Designing a minibinder against cytochrome c-552

How can a small protein cover exposed aromatic and aliphatic side chains while also accommodating the charges around them? That is the problem posed by this mostly helical site on cytochrome c-552 from Gammaproteobacteria. Nonpolar groups gain from being buried, whereas charged groups pay for leaving water unless they find a partner.

Every structure here is modelled, and every verdict on binding is a prediction drawn from those models, not a measurement.

Target sequence: MQKVVAERKQSINDLKIKVEDQLVHAHFEAKAALDAGATEAEMKPIQDDIRHAQWRWDLAIASHGIHMHAPEEGLRMLGTAMDKAADARTKLARLLATKGITHEIEIPDISTKEKAQQAIGLNMEQIKAEKQDFIKTVIPQWEEQARKNGLLSQ

Starting binder, 64 residues: SKYPLFFKVLSKYAEKGLAEEVLDFVEDVAEKYGVGPFQVVSVLENFTEEEIIELIDDFIEENR

Each variant is made from the baseline, the best design so far, and compared with it.

What happens when the binder receives F7S and Q39A? Prediction: the variant ranks lower. In the baseline, binder Phe7 rests against target Leu59, Ala62 and Ser63, while binder Gln39 meets target Glu130 and Lys131. With both shortened, the binder cannot be placed reliably. Lost packing is a plausible cause, though neither replacement can be singled out.

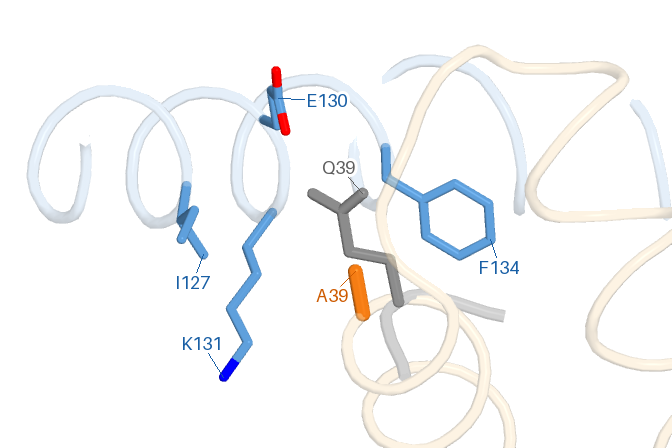
Q39A near target Ile127, Glu130, Lys131 and Phe134, with the old side chain gray, the new one orange and target residues blue. Throughout, dashed lines are the polar contacts of just the one model drawn; only those that persist from model to model count as bonds in the text.

What does E31D do in the binder's second helix? Prediction: the modelled interface improves. Glu31 forms a salt bridge with target Lys44. Asp31, one carbon shorter, instead pairs with target Arg51 and hydrogen-bonds to His52, although it too sits near the target's negatively charged Asp48. The shorter reach seems to suit these partners, outweighing some packing lost elsewhere. E31D joins the baseline.

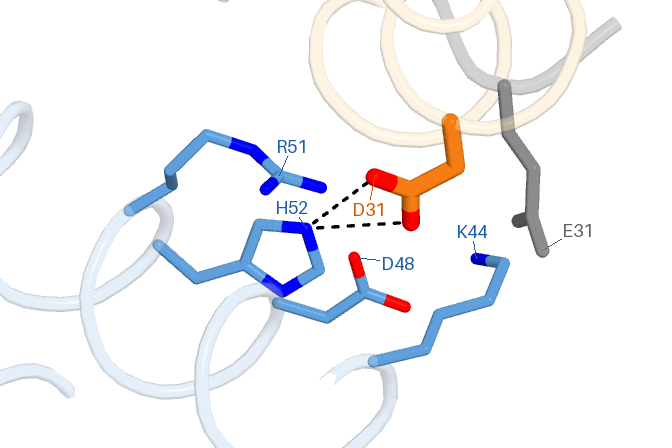
E31D with target Lys44, Asp48, Arg51 and His52.

How does L23K fare in the same helix? Prediction: the variant scores far below the baseline. Leu23 nestles among target Trp55, Arg56, Leu59 and Met77, and with lysine there, no dependable binding arrangement emerges. Burying a positive charge in largely nonpolar surroundings, beside an arginine, is probably too costly.

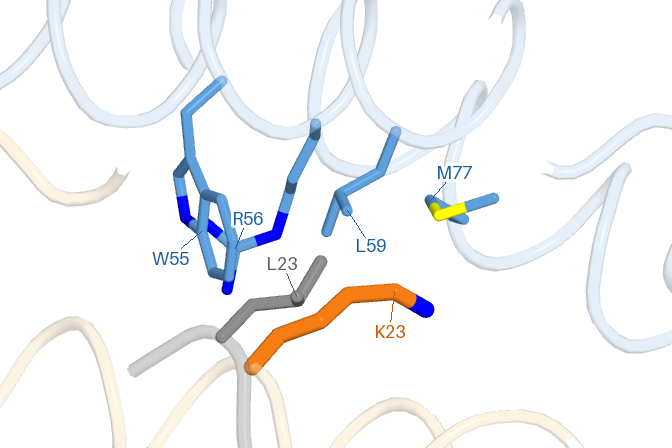
L23K among target Trp55, Arg56, Leu59 and Met77.

What about P37F in the third helix with E54R in the fourth? Prediction: the ranking is essentially unchanged. Phe37 keeps proline's contact with target Trp55 and adds Leu59, while Arg54 keeps target Asn149 and adds Leu151. However, binder Phe6, Leu23 and Val26 stop packing against target Trp55, even as binder Ala30 starts to. The gains and losses may cancel, and the baseline stays.

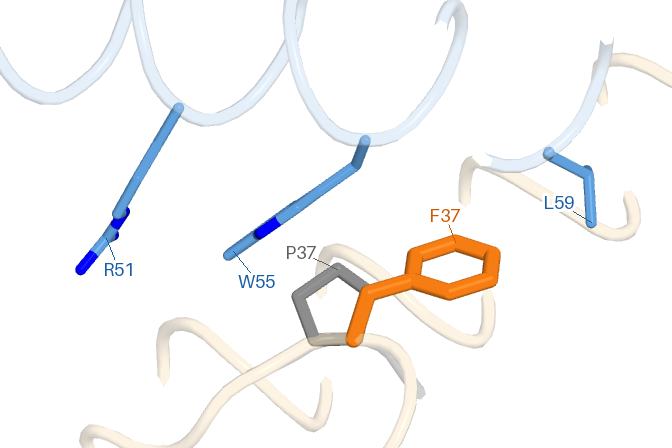
P37F beside target Arg51, Trp55 and Leu59.

What follows from A19H and F38Y? Prediction: the modelled interaction gets weaker. Binder Ala19 lies against target Glu73 and hydrogen-bonds to it through the backbone, and binder Phe38 contacts target Trp55, Asp58 and Leu59. The variant has no trustworthy placement. Both replacements add bulk and polarity where the fit may be close, so either could be responsible.

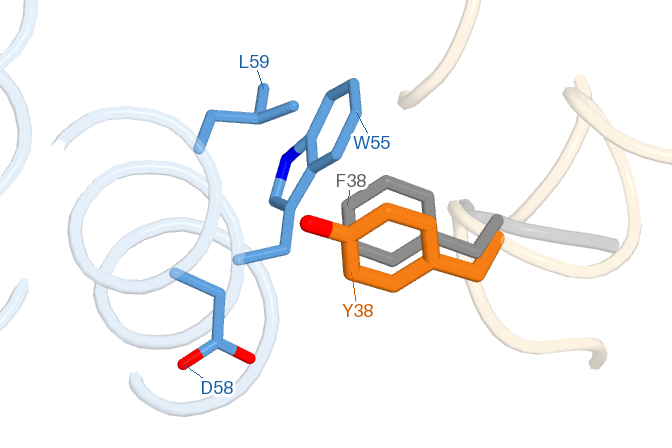
F38Y with target Trp55, Asp58 and Leu59.

What if L23K comes with D58L? Prediction: the variant ranks far lower. The binder's Asp58 only grazes target Asn149, whereas its Leu23 sits in the patch around target Trp55. Again the model cannot settle on a complex. Since L23K alone has a similar effect, the lysine is the likely cause.

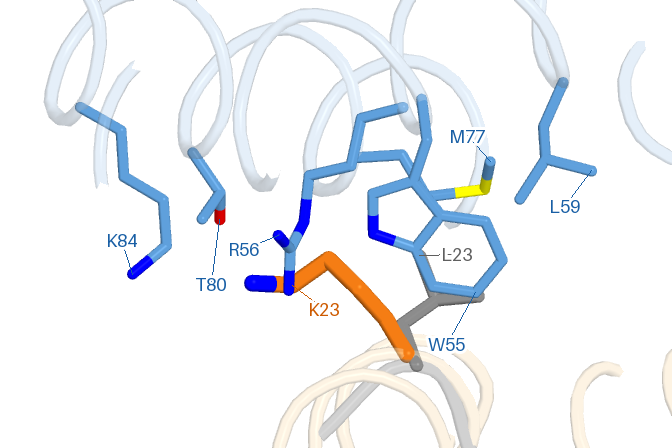
L23K, with the variant overlaid on the earlier design's pose, near target Trp55, Arg56, Leu59 and Met77.

How does E54F affect the binder? Prediction: the variant scores above the baseline. Glu54 touches target Asn149, while Phe54 spreads across target Gln145, Asn149 and Leu151. A broad, uncharged ring plausibly covers this surface better. Further away, binder Glu20 gains a hydrogen bond to the backbone of target Met77, and binder Glu27 gains one to target His52. E54F is carried forward.

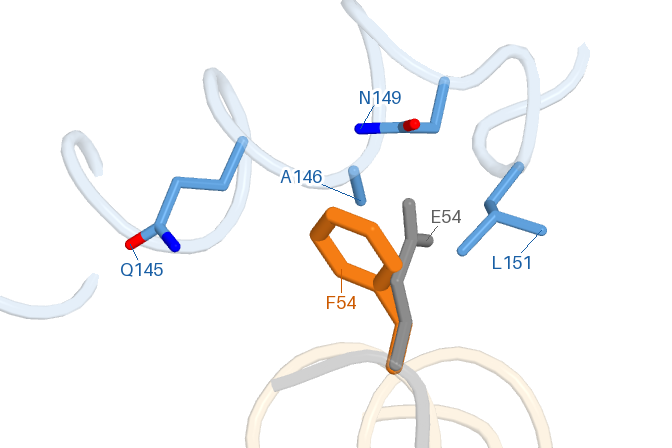
E54F with target Gln145, Ala146, Asn149 and Leu151.

Where do S1D and Y33F leave the design? Prediction: the modelled interface deteriorates. Binder Ser1 has no steady partner, and Asp1 only brushes target His64. Phe33 retains tyrosine's packing against target Phe134 and Val138 but loses Thr137 and the hydrogen bond to Gln141. Binder Ala14 and Leu55 also lose packing. These changes do not reveal which replacement matters.

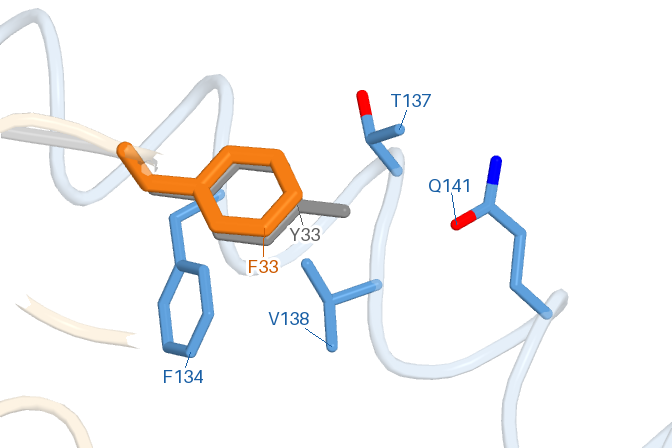
Y33F beside target Phe134, Thr137, Val138 and Gln141.

What is the effect of F38L? Prediction: expected affinity decreases. The Phe38 ring lies against target Trp55, Asp58 and Leu59, but leucine hardly reaches the first two and misses the third. Nearby contacts shift too, with binder Phe6 taking over from Leu10 against target Leu59. Hydrophobicity alone appears insufficient here, and the ring's size and shape probably count.

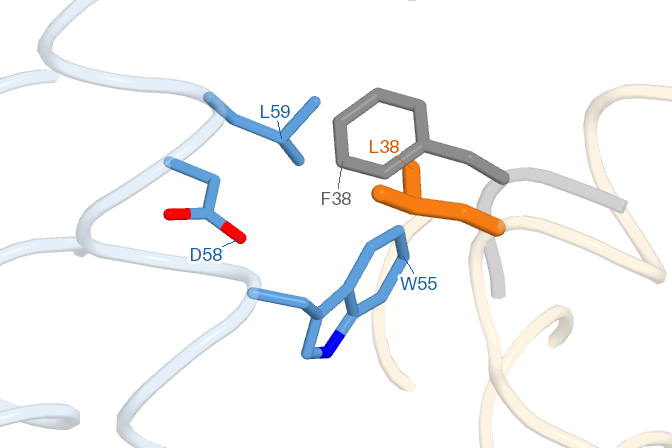
F38L with target Trp55, Asp58 and Leu59.

How do D24E and Y33K perform together? Prediction: the variant ranks higher. Binder Asp24 has a salt bridge to target Arg56, while Glu24 has no lasting contact. Lys33 keeps target Phe134 and Val138 but, like Phe33, gives up Thr137 and Gln141, so the tyrosine's hydrogen bond looks dispensable. Binder Glu27 gains packing and a hydrogen bond with target Trp55, but other contacts disappear, and the balance does not clearly explain the result. Both replacements enter the baseline.

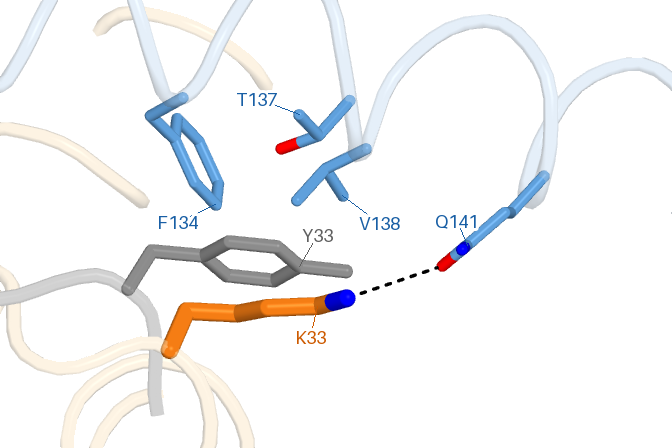
Y33K beside target Phe134, Thr137, Val138 and Gln141.

What does P37I change? Prediction: the modelled interaction gets weaker. Isoleucine touches target Arg51 and Trp55 just as proline does, but the neighbouring binder Phe38 loses target Leu59. The branched side chain may nudge that ring out of position, a reminder that a replacement can act through its neighbours.

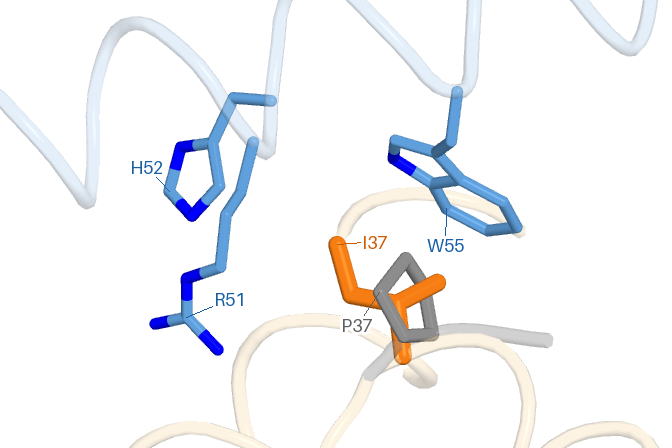
P37I near target Arg51, His52 and Trp55.

What comes of E20M with E51W? Prediction: the variant scores below the baseline. Binder Glu20 makes a salt bridge to target Arg56 and a hydrogen bond to Thr80. Methionine makes neither, and simply rests against target Arg76 and Met77. Binder position 51 trades target Leu152 for Trp142, Gln145, Ala146 and Leu151, while binder Leu23 and Phe54 each lose some packing. The missing polar bonds may outweigh the tryptophan's wider coverage, but the two effects cannot be separated.

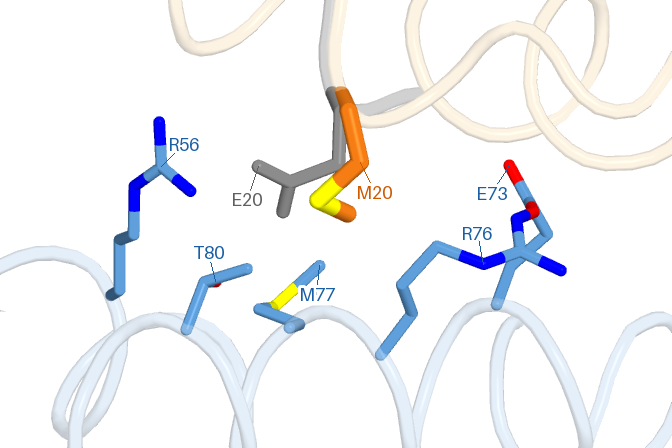
E20M with target Arg56, Arg76, Met77 and Thr80.

How does the third helix take S42E? Prediction: expected affinity holds about level. Binder Ser42 scarcely meets target Lys131, whereas Glu42 forms a salt bridge with it. The attraction may only repay the cost of removing water and restraining two flexible side chains. The baseline keeps serine.

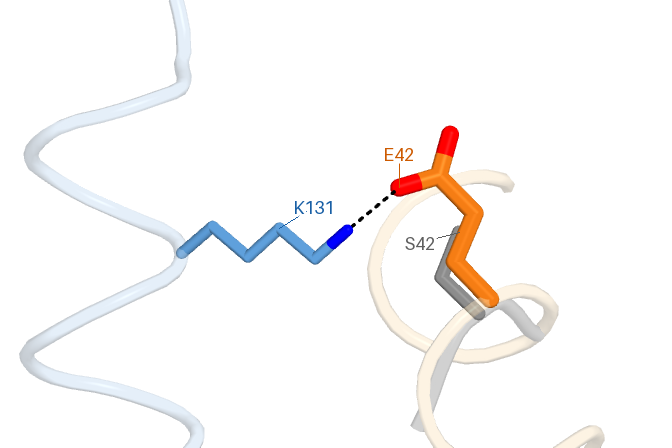
S42E next to target Lys131.

What do Q39N and V41M do to the interface? Prediction: it deteriorates in the model. Binder Gln39 contacts target Ile127 and Lys131 and hydrogen-bonds to the Ile127 backbone. The shorter Asn39 loses that bond and lies against target Lys131 and Phe134. Binder Met41 packs against target Trp55 and Leu59, where valine only skims Trp55, but binder Phe6 loses its own contact with that ring. Either reduced reach or crowding could contribute.

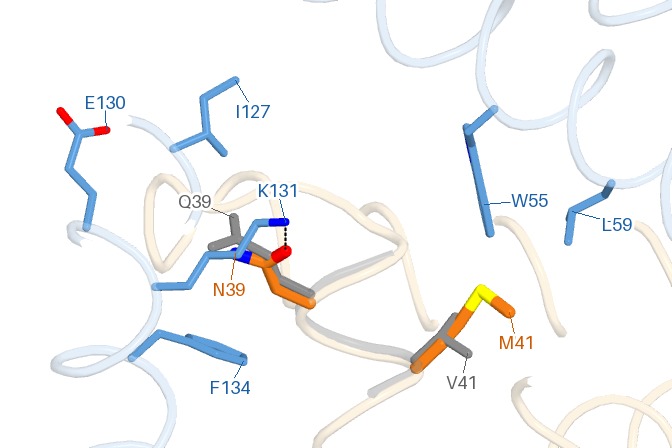
Q39N and V41M with target Trp55, Leu59, Ile127, Lys131 and Phe134.

And Q39E on its own? Prediction: the variant roughly ties with the baseline. Glutamate gives up glutamine's hydrogen bond to target Ile127 and gains a salt bridge with Lys131. This looks like an even exchange of polar partners, and Gln39 stays in the binder.

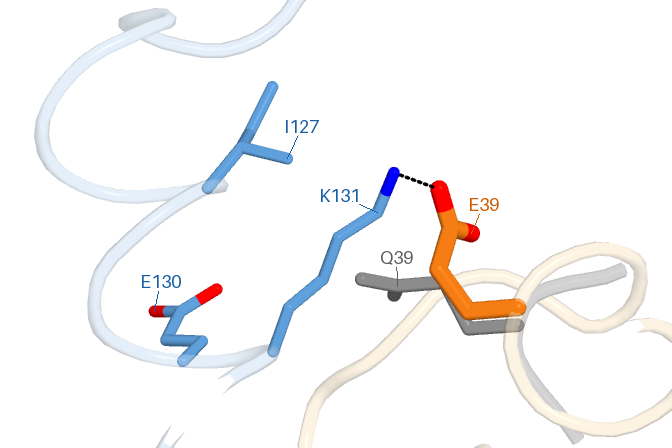
Q39E near target Ile127, Glu130 and Lys131.

What happens with V43P? Prediction: the modelled interaction is about as strong as before. Proline keeps valine's contacts with target Phe134 and Ile139 but loses Trp142. Binder Phe25 now reaches that tryptophan, and binder Val29 picks up target Val138, which may compensate. The replacement is not kept.

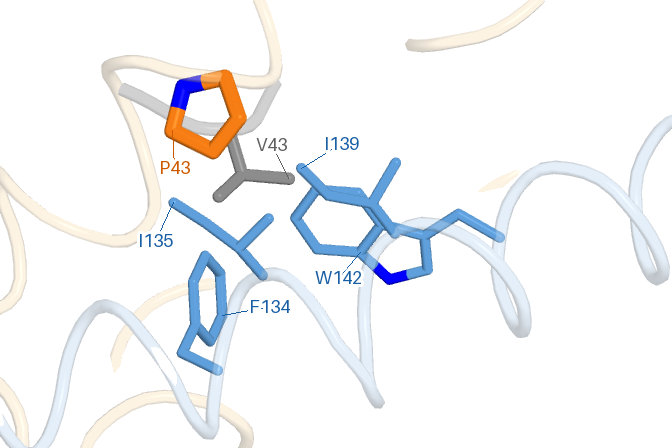
V43P among target Phe134, Ile135, Ile139 and Trp142.

How does E27H fare in the second helix? Prediction: expected affinity decreases sharply. Binder Glu27 lies against target His52 and Trp55, hydrogen-bonds to Trp55 and forms a salt bridge with Arg56. With histidine, the binder's position becomes uncertain. A mostly neutral ring probably cannot stand in for a carboxylate that serves both the tryptophan and the arginine.

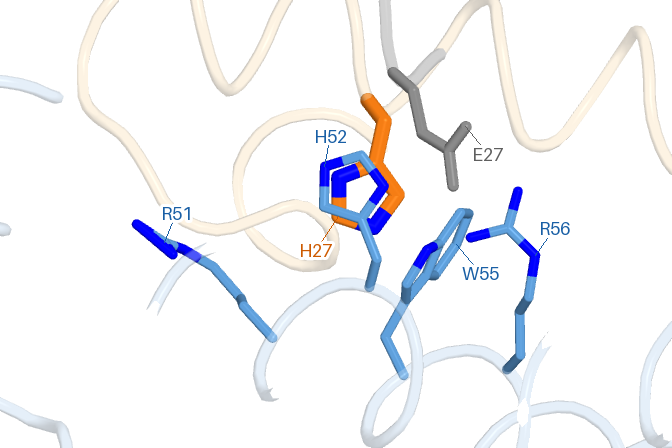
E27H with target Arg51, His52, Trp55 and Arg56.

What about E27S combined with F38L? Prediction: the variant ranks far lower. Binder Glu27 and Phe38 both engage target Trp55 in the baseline, and without them no convincing complex forms in the model. Serine lacks glutamate's charge and reach. F38L alone costs less in an earlier baseline, which suggests that losing Glu27 adds to the damage.

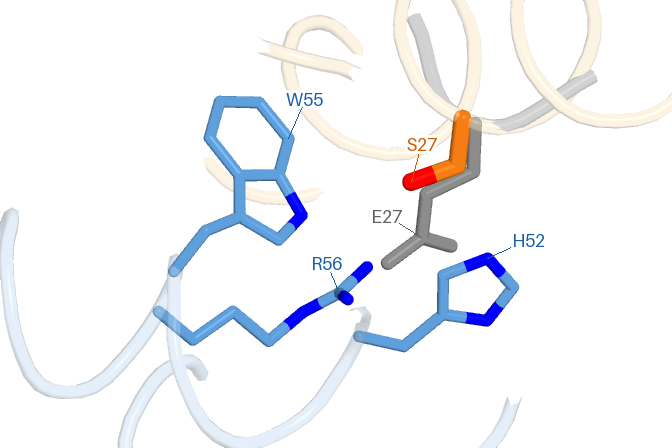
E27S with target His52, Trp55 and Arg56.

The best design overall carries D24E, E31D, Y33K and E54F. It ranks far higher than the starting binder, and its interface is predicted with confidence.

Final sequence: SKYPLFFKVLSKYAEKGLAEEVLEFVEDVADKKGVGPFQVVSVLENFTEEEIIFLIDDFIEENR

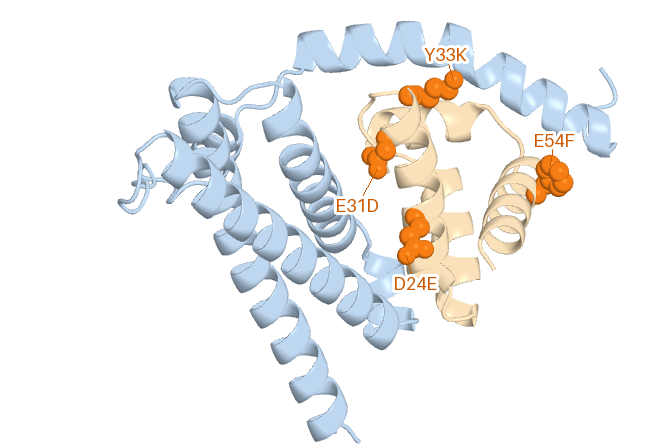
The final complex, with the target pale blue, the binder pale orange and side chains that differ from the start as orange spheres.

What does this target want from a binder? The predictions favor closely fitted nonpolar side chains around target Trp55 and Leu59, particularly leucine at binder position 23 and phenylalanine at 38, with proline preferred to isoleucine at 37. Around that patch they favor acids of suitable length: binder Glu20 and Glu27 facing target Arg56, and binder Asp31 facing target Arg51 and His52.

A second surface, around target Phe134 and Trp142, is covered by binder residues including Val29, Val43 and Phe47, and an aromatic ring at binder position 54 extends that coverage toward target Leu151. Binder Glu24 and Lys33 are favored as a pair, with their separate contributions unknown. There is some latitude in the binder's third helix, where glutamate at 39 or 42, or proline at 43, makes little difference.

The predictions argue against a positive charge at binder position 23, removing the acid at 27, or shrinking the ring at 38. They also caution against judging a replacement by its own new contacts, since an added salt bridge may bring no benefit and a larger side chain may displace packing that its neighbours already provide.